# Designing an antibody against a Bradyrhizobium WGR domain-containing protein

Target: MALQFHRAVEHLEVWSASSNGFSFVITYESPNGPGFHGRPGYMASWRPLRVSKGATKIGGSPFDTFAQAEEACNAMLMHLQTHR

Starting Fv, each chain numbered sequentially: VH: DVQLQESGPSLVKPSQTLSLTCSVTGDSSTDSLLSWIRKFPGNRLEYMGYVFKDWFTNYNPSLKSRISITRDTSKNQYYLDLNSVTTEDTATYYCANENSDYWGQGTLVTVSA VL: DIVLTQSPATLSVTPGNSVSLSCRASQSVGNLAHWYQQKSHESPRLLIKAVSTLVSGIPSRFSGSGSGTDFTLSINSVETEDFGMYFCQQSRFGPITFGGGTKLEIK

Folding the sequences together gives this model.
């Protein structure tokens, strides 16, 4: 099942999706942004819904396109479901 | 419907930690995106950062590692901690629910020796 | 950081007349430019998001236009309740930044 990302609010570039106990967030970052250096791009992060722990950044962030960030999130979900 | 109320000290000494609370009533959504914004003397606004879904944070790099924004879901409260303050941190501090476009009334914090 | 330059700094207007407020970005922010109003002794409130989308409950005399680097807030037939500060904001590139504001005051 592919994640269905929705925009959290109209005026901010923050998207989220959840599936099978995992929560994912994609944001757009600039070279000077809080989570990015070198080039602008899409940052992806995930966390288990039921555990109050810090978020994990998905490798390959930042991505050049939103679709690449989505693919990385779906790949991570598949990995998490298989290795639970 | 949604109401936000900032609370905390109005006077903080330099080098201390400024700690503010945003209490939210009328909305208990877990998908809330809560931001902190401050207004300096002279009408300059600065977006400090946000917490989304009680776990994802995004901070203004000008505040570097001094800032922490957190949520207590059991009390529907959000917190701003700003470490090592100076007189340049004197401002009116607002919390805002970005989902509903509601802002708190703001609280003036003066940093003075 | 993206710098937003608002002009004029102060705009004096007689109620009933129309005005336009300018916001210029140091680089393109696409359509992720927004407008806030702050009246005296009140908190800021969002008027317009994404250039031209009027927030629910905001009077239709407010409108927004522009794209890329140049944005305009227009107020048709200014009312006495409209006086105060107006800020533009961009959310395309972190950190999120605001303009320096335009004070709308009675002539």
């Amino acid at each position: 099942m592919a994640l269905q990302f929705h925009r959290a609010v109209e005026h901010l570039e923050v998207w989220s999706a959840s599936s099978n106990g995992f929560s994912f967030v994609i944001t757009y970052e600039s070279p000077n942004g809080p989570g990015f250096h070198g080039r602008p791009g899409y940052m992806a992060s995930w966390r288990p819904l039921r555990v109050s722990k810090g978020a994990t950044k998905i490798g390959g962030s930042p991505f050049d396109t939103f679709a690449q960030a989505e693919e990385a999130c779906n790949a991570m979900l598949m990995h998490l479901q298989t290795h639970r | 419907d949604v109401q936000l109320q900032e609370s905390g000290p109005s006077l903080v000494k330099p080098s201390q930690t400024l700690s503010l609370t945003c209490s939210v009533t009328g909305d208990s959504s877990t998908d809330s995106l809560l931001s902190w914004i401050r207004k300096f003397p002279g009408n300059r606004l600065e977006y400090m950062g946000y917490v989304f879904k009680d776990w994802f944070t995004n901070y203004n790099p000008s505040l570097k590692s001094r800032i922490s924004i957190t949520r207590d879901t059991s009390k529907n409260q959000y917190y701003l901690d700003l470490n090592s303050v100076t007189t340049e941190d004197t401002a009116t501090y607002y919390c805002a629910n970005e989902n509903s476009d509601y802002w708190g009334q703001g609280t003036l914090v003066t940093v003075s020796a | 950081d993206i710098v937003l330059t608002q002009s004029p700094a102060t705009l004096s207007v007689t109620p009933g007349n129309s005005v336009s407020l300018s916001c210029r970005a140091s680089q393109s922010v696409g359509n992720l430019a927004h407008w806030y109003q702050q009246k005296s002794h009140e908190s800021p409130r969002l008027l317009i998001k994404a250039v031209s989308t009027l927030v629910s409950g905001i009077p239709s005399r407010f409108s927004g236009s522009g794209s890329g680097t140049d944005f305009t807030l227009s107020i048709n037939s200014v009312e006495t309740e409209d006086f105060g500060m107006y800020f533009c904001q961009q959310s395309r590139f972190g950190p999120i930044t605001f303009g320096g504001g335009t004070k709308l005051e009675i002539k």

All structures and outcomes here are computed predictions, not measurements.

## The VH CDR-H2 loop

Problem: VH Lys53 grazes target Ser16, Ser18 and Ser23, while VH Tyr59 makes no lasting contact. Are VH K53P and Y59N worth it?

Solution: Probably not; predicted binding falls sharply, and no reliable pose emerges. Proline may distort the loop, though either swap could be responsible.

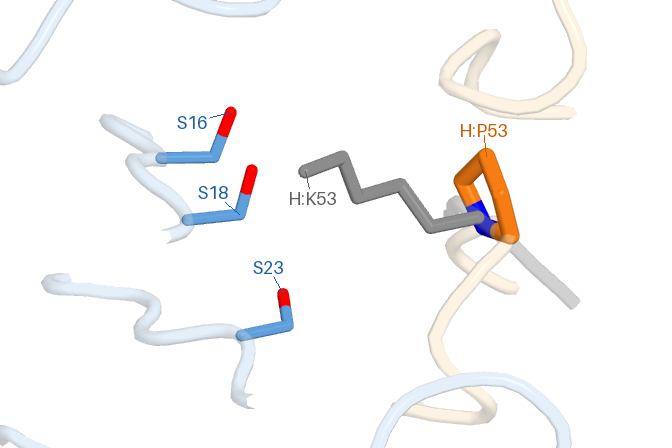
VH K53P near target Ser16, Ser18 and Ser23, with the old side chain gray, the new orange and the target blue. In every panel, a dashed line is a polar contact in that particular model; the text counts only contacts that most of the models share.

## Contacts across both chains

Problem: VH Trp55 lies against target Ser23, Val25, Ser45, Trp46, Arg47 and Ala55. VL Leu32 touches target Glu13, VL His34 hydrogen-bonds to target His11's backbone, and VL Phe93 meets target Tyr28 and Ser30. Does VH W55V with VL L32Y, H34L and F93L bind more strongly?

Solution: No, it is predicted to be far weaker. Among other possible causes, valine probably cannot cover tryptophan's broad patch.

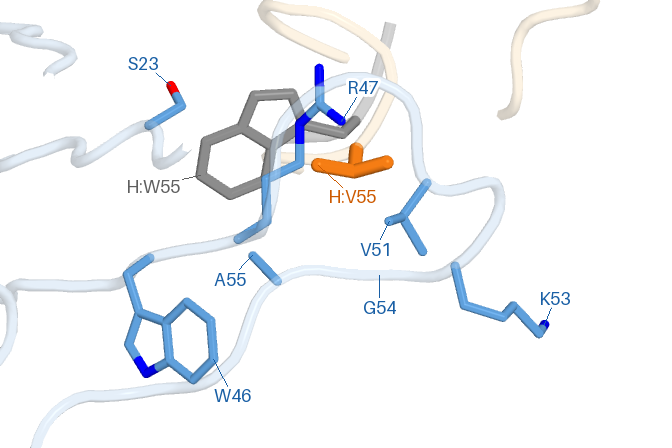
VH W55V with target Ser23, Trp46, Arg47 and Ala55.

Problem: VH Leu33, Tyr50 and Asn99 together touch target Val9, Leu12 and Val14. VL Arg92 forms a salt bridge with target Glu13 and rests on Tyr28. With VH L33G, Y50L and N99L plus VL R92L, which way would binding move?

Solution: Steeply downward, the prediction says. Lost hydrophobic packing and a lost charge pair are both plausible causes.

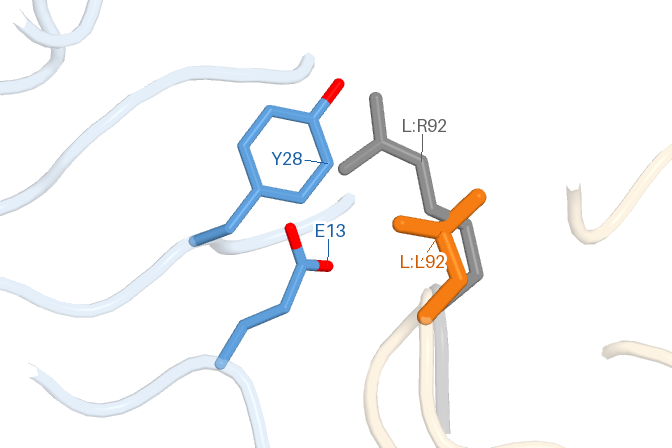
VL R92L, overlaid on the earlier pose, with target Glu13 and Tyr28.

Problem: VH Phe56 covers target Val25, Thr27 and Ser45, and VL Gly94's backbone hydrogen-bonds to target Ser30. Are VH F56N and VL G94H, together with VL L32G and F93M, tolerated?

Solution: No, much predicted affinity is lost. Removing two aromatic rings and a leucine probably strips away useful packing.

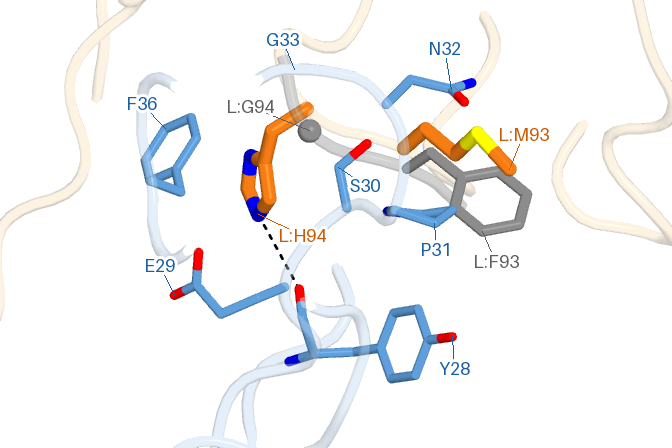
VL G94H and F93M with target Tyr28, Glu29 and Ser30.

## Around target Glu10 and Glu13

Problem: VL Lys49, in the framework, touches target Glu10, while VL Arg92 pairs with target Glu13. Are VL K49Q and R92Y a help, a hindrance or neither?

Solution: A major hindrance to predicted binding. Both remove positive charge beside a glutamate, which may explain the fall.

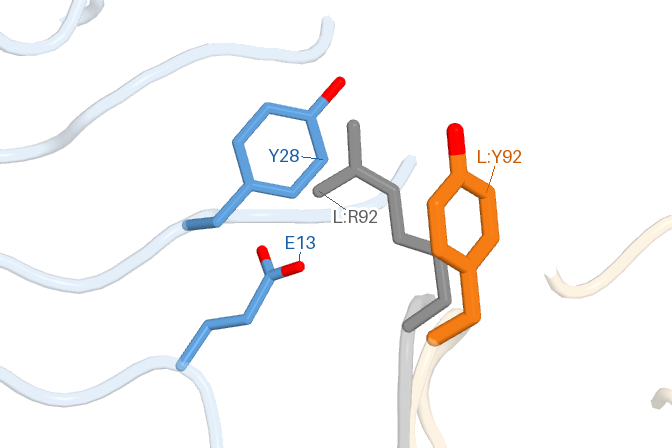
VL R92Y with target Glu13 and Tyr28.

Problem: This step pairs VL R92Y with VH F56Y, adding a hydroxyl to the ring over target Val25 and Thr27. Worth it?

Solution: Probably not; a large drop is predicted. The shared R92Y is suspect, but is never tested alone.

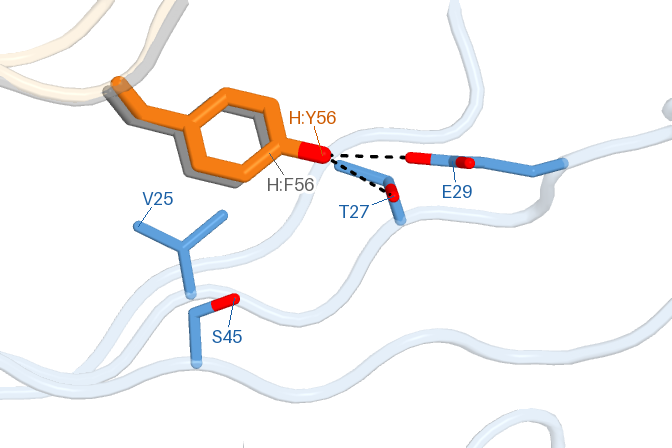
VH F56Y with target Val25, Thr27, Glu29 and Ser45.

## The CDR-H2 ring and neighboring loops

Problem: VH Phe52 sits on target Ala8, Val14, Ser16 and Val25, and VH Asn99 on target Val9. VL Gly94 bonds to target Ser30, and VL Pro95 skims target Asn32. Do VH F52Y and N99D with VL G94N and P95L make a stronger binder?

Solution: Yes, stronger in prediction, so this becomes the current lead. VH Tyr52 keeps the packing and adds a hydrogen bond to target Ser16. VL Asn94 and the VL Phe93 backbone bond to target Glu13, while VH Tyr50 shifts onto target Leu12. VH Asp99 and VL Leu95 make little contact, and VL His34 loses its bond. The new hydrogen bonds may outweigh the losses.

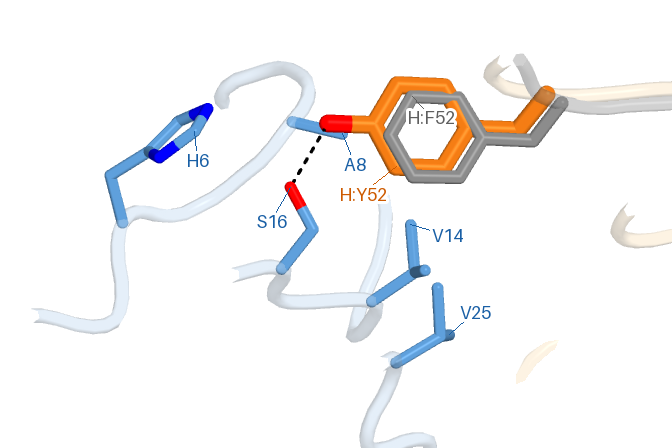
VH F52Y with target His6, Ala8, Val14, Ser16 and Val25.

Problem: In CDR-H1, neither VH Thr30 nor Leu34 steadily touches the target. If the current lead acquires VH T30Y and L34W, where does binding go?

Solution: Upward, by prediction, and both swaps are kept. VH Tyr30 only brushes target Leu49, and VH Trp34 makes no steady contact. However, VH Asp31 now hydrogen-bonds to target His6, and VH Leu33 and Asp99 pack against target Val9, although VH Tyr52 loses its Ser16 bond. The gain may come indirectly from a repositioned loop.

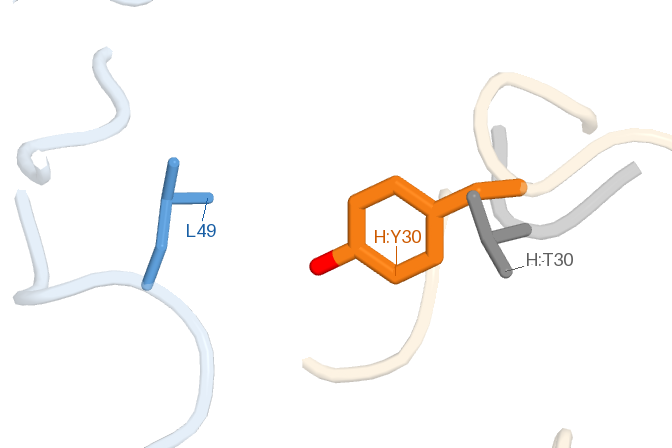
VH T30Y with target Leu49.

Problem: VH Leu33 touches target Val9 and Leu12, while VH Trp55 spans its patch and hydrogen-bonds to target Ser23. Are VH L33W and W55K tolerated?

Solution: No, predicted affinity collapses, with no dependable pose. Tryptophan may crowd the leucine's site, and lysine would offer no flat ring while placing positive charge near target Arg47.

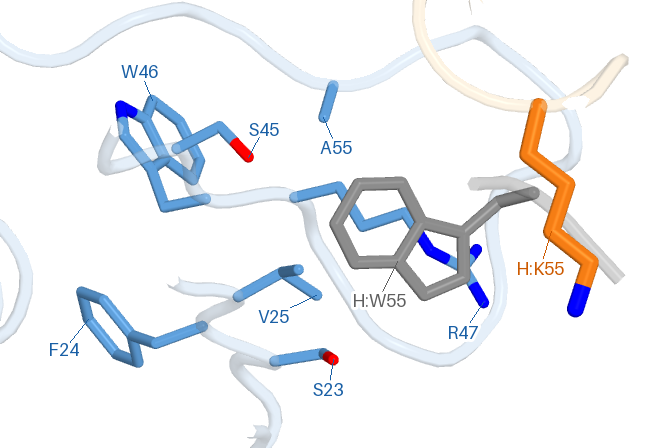
VH W55K with target Ser23, Val25, Trp46 and Arg47.

Problem: VH Tyr52 retains its packing and bonds to target His6. VH Asp99 touches target Val9, VL Asn94 touches target Thr27, and VL Leu95 has no steady partner. What is your verdict on VH Y52L and D99S with VL N94G and L95H?

Solution: A hindrance; predicted binding falls. VH Leu52 packs only against target Ala8 and Val25, and VH Asp31 loses its bond. VL Gly94 gains a backbone bond to target Tyr28, but VH Ser99 and VL His95 make only glancing contact. The missing ring and hydroxyl probably contribute.

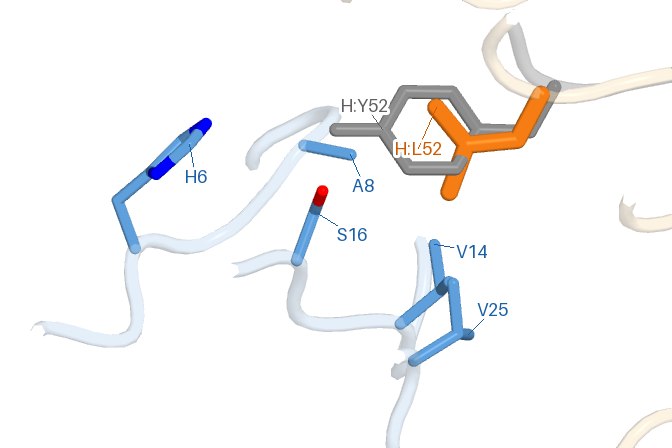
VH Y52L with target His6, Ala8, Val14, Ser16 and Val25.

## Around target Leu12

Problem: VH Leu33 rests on target Val9 and Leu12, and VL Lys49 now forms a salt bridge with target Glu10. Are VH L33Y and VL K49H worthwhile?

Solution: Probably not; predicted binding plunges. Tyrosine may be too bulky here, and mostly neutral histidine is a poor substitute for lysine's charge.

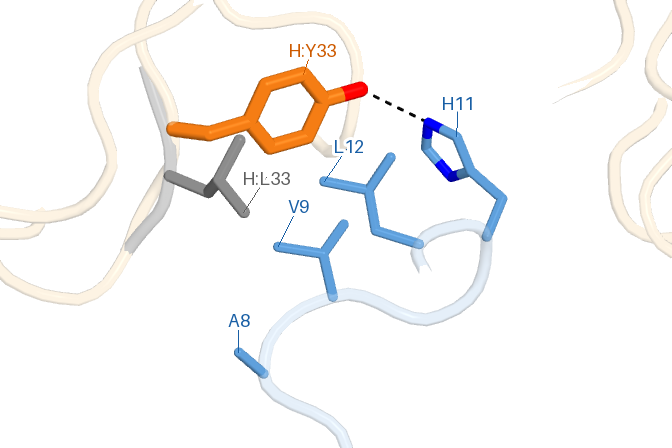
VH L33Y with target Ala8, Val9, His11 and Leu12.

Problem: VH Tyr50 and VL Ile96 both touch target Leu12, while VL Lys49 and Arg92 hold their salt bridges. Is VH Y50V with VL K49L, R92V and I96V stronger than the current lead?

Solution: No, far weaker in prediction. The swaps remove both charges and shrink two side chains around target Leu12, any of which could matter.

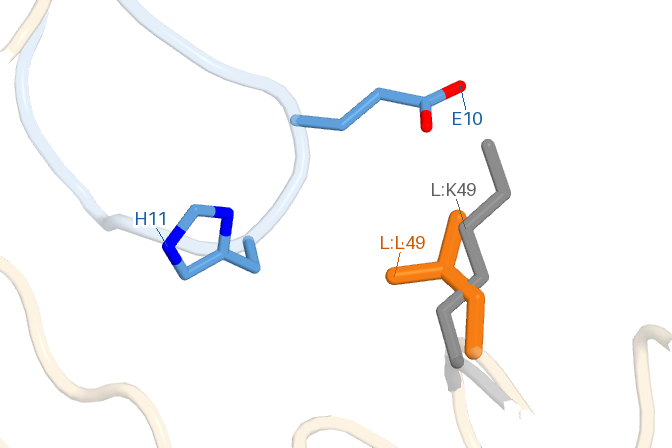
VL K49L, overlaid on the earlier pose, with target Glu10 and His11.

Problem: VH Asp31 bonds to target His6, and VH Tyr50 leans on target Leu12. Which way would VH D31S and Y50I move binding?

Solution: Far downward, as modelled. Serine may be too short to keep the bond. Leucine, valine and isoleucine at VH 50 all accompany large losses, hinting that the ring matters.

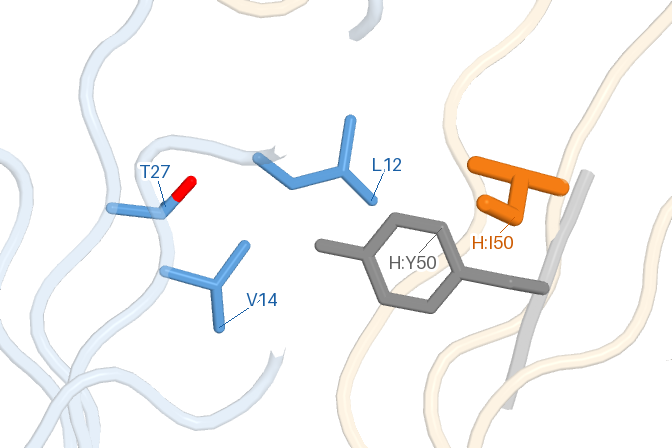
VH Y50I with target Leu12, Val14 and Thr27.

## Beside the target's serines

Problem: VH Lys53 now hydrogen-bonds to target Ser16 and Ser18, while VL Val55 in CDR-L2 has no steady contact. Are VH K53L and VL V55L tolerated?

Solution: Yes, predicted affinity even improves, giving a new current lead. VH Leu53 lightly touches target Ser16, Ser23 and Val25, and VL Leu55 stays clear. VH Tyr52 regains its Ser16 bond, VH Tyr30 settles onto target Leu49, and VL Asn94 bonds to target Tyr28's backbone, though VH Leu33 leaves target Val9. The swapped residues' own contacts do not explain the gain; their neighbors may simply fit better.

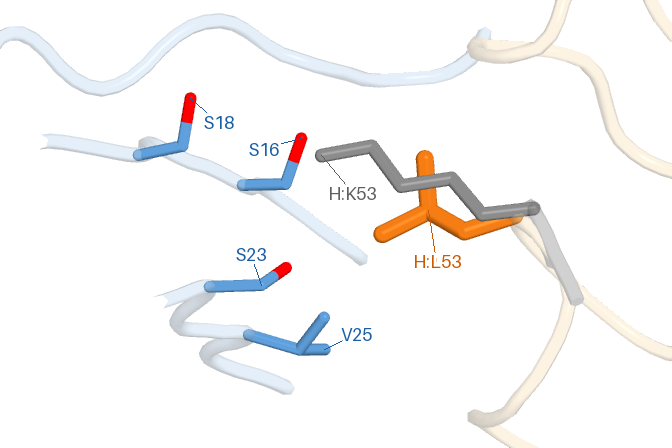
VH K53L with target Ser16, Ser18, Ser23 and Val25.

Problem: VH Tyr52 packs closely and bonds to target His6 and Ser16. VL Phe93 covers target Tyr28, Glu29, Ser30 and Pro40. Do VH Y52Q and VL F93L help, hinder or do neither?

Solution: They greatly hinder predicted binding, leaving no trustworthy pose. Both remove aromatic surfaces that their replacements probably cannot match.

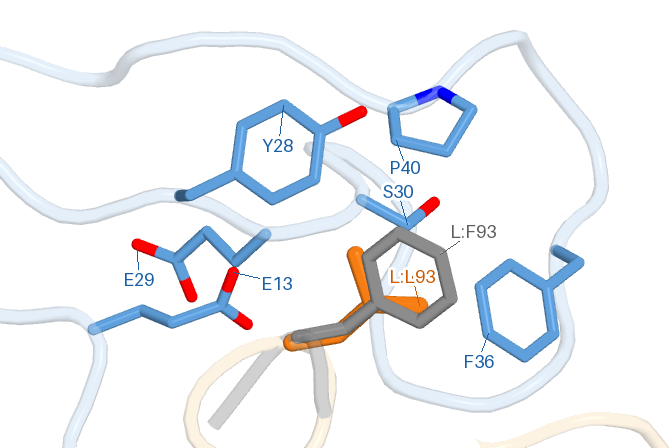
VL F93L with target Tyr28, Glu29, Ser30 and Pro40.

## What this target wants

The best design carries VH T30Y, L34W, F52Y, K53L and N99D with VL V55L, G94N and P95L. It is predicted to bind far better than the start, with a confidently modelled interface.

Its sequence: VH: DVQLQESGPSLVKPSQTLSLTCSVTGDSSYDSLWSWIRKFPGNRLEYMGYVYLDWFTNYNPSLKSRISITRDTSKNQYYLDLNSVTTEDTATYYCANEDSDYWGQGTLVTVSA VL: DIVLTQSPATLSVTPGNSVSLSCRASQSVGNLAHWYQQKSHESPRLLIKAVSTLLSGIPSRFSGSGSGTDFTLSINSVETEDFGMYFCQQSRFNLITFGGGTKLEIK

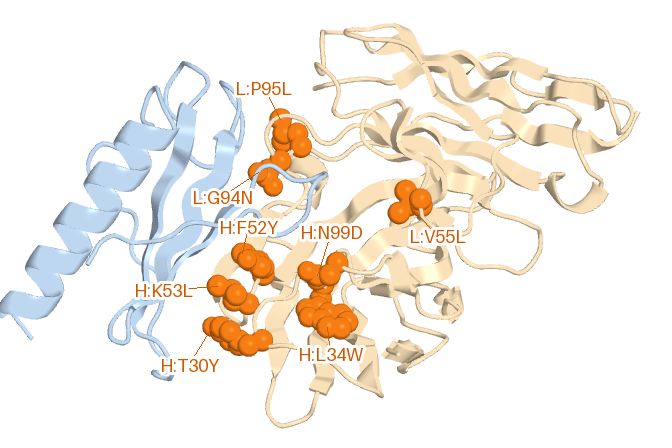
The final complex, target pale blue and binder pale orange, with changed side chains as orange spheres.

The predictions favor aromatic rings over the target's strands and adjoining loops: VH Tyr52, Trp55 and Phe56 around target Val25, and VL Phe93 over target Tyr28. They also favor enclosing target Leu12 with VH Leu33, VH Tyr50 and VL Ile96.

Polar partners complete the modelled fit. VH Asp54 pairs with target Arg47, VL Lys49 with target Glu10, VH Asp31 with target His6, and VH Glu98 with target His11. VL Asn94 bonds to the target's backbone.

The predictions disfavor removing those rings, resizing VH Leu33, placing proline at VH 53, or replacing VL Lys49 or Arg92, although the latter's salt bridge is not a steady feature of the final model. Because every step combines swaps, these preferences remain inferences.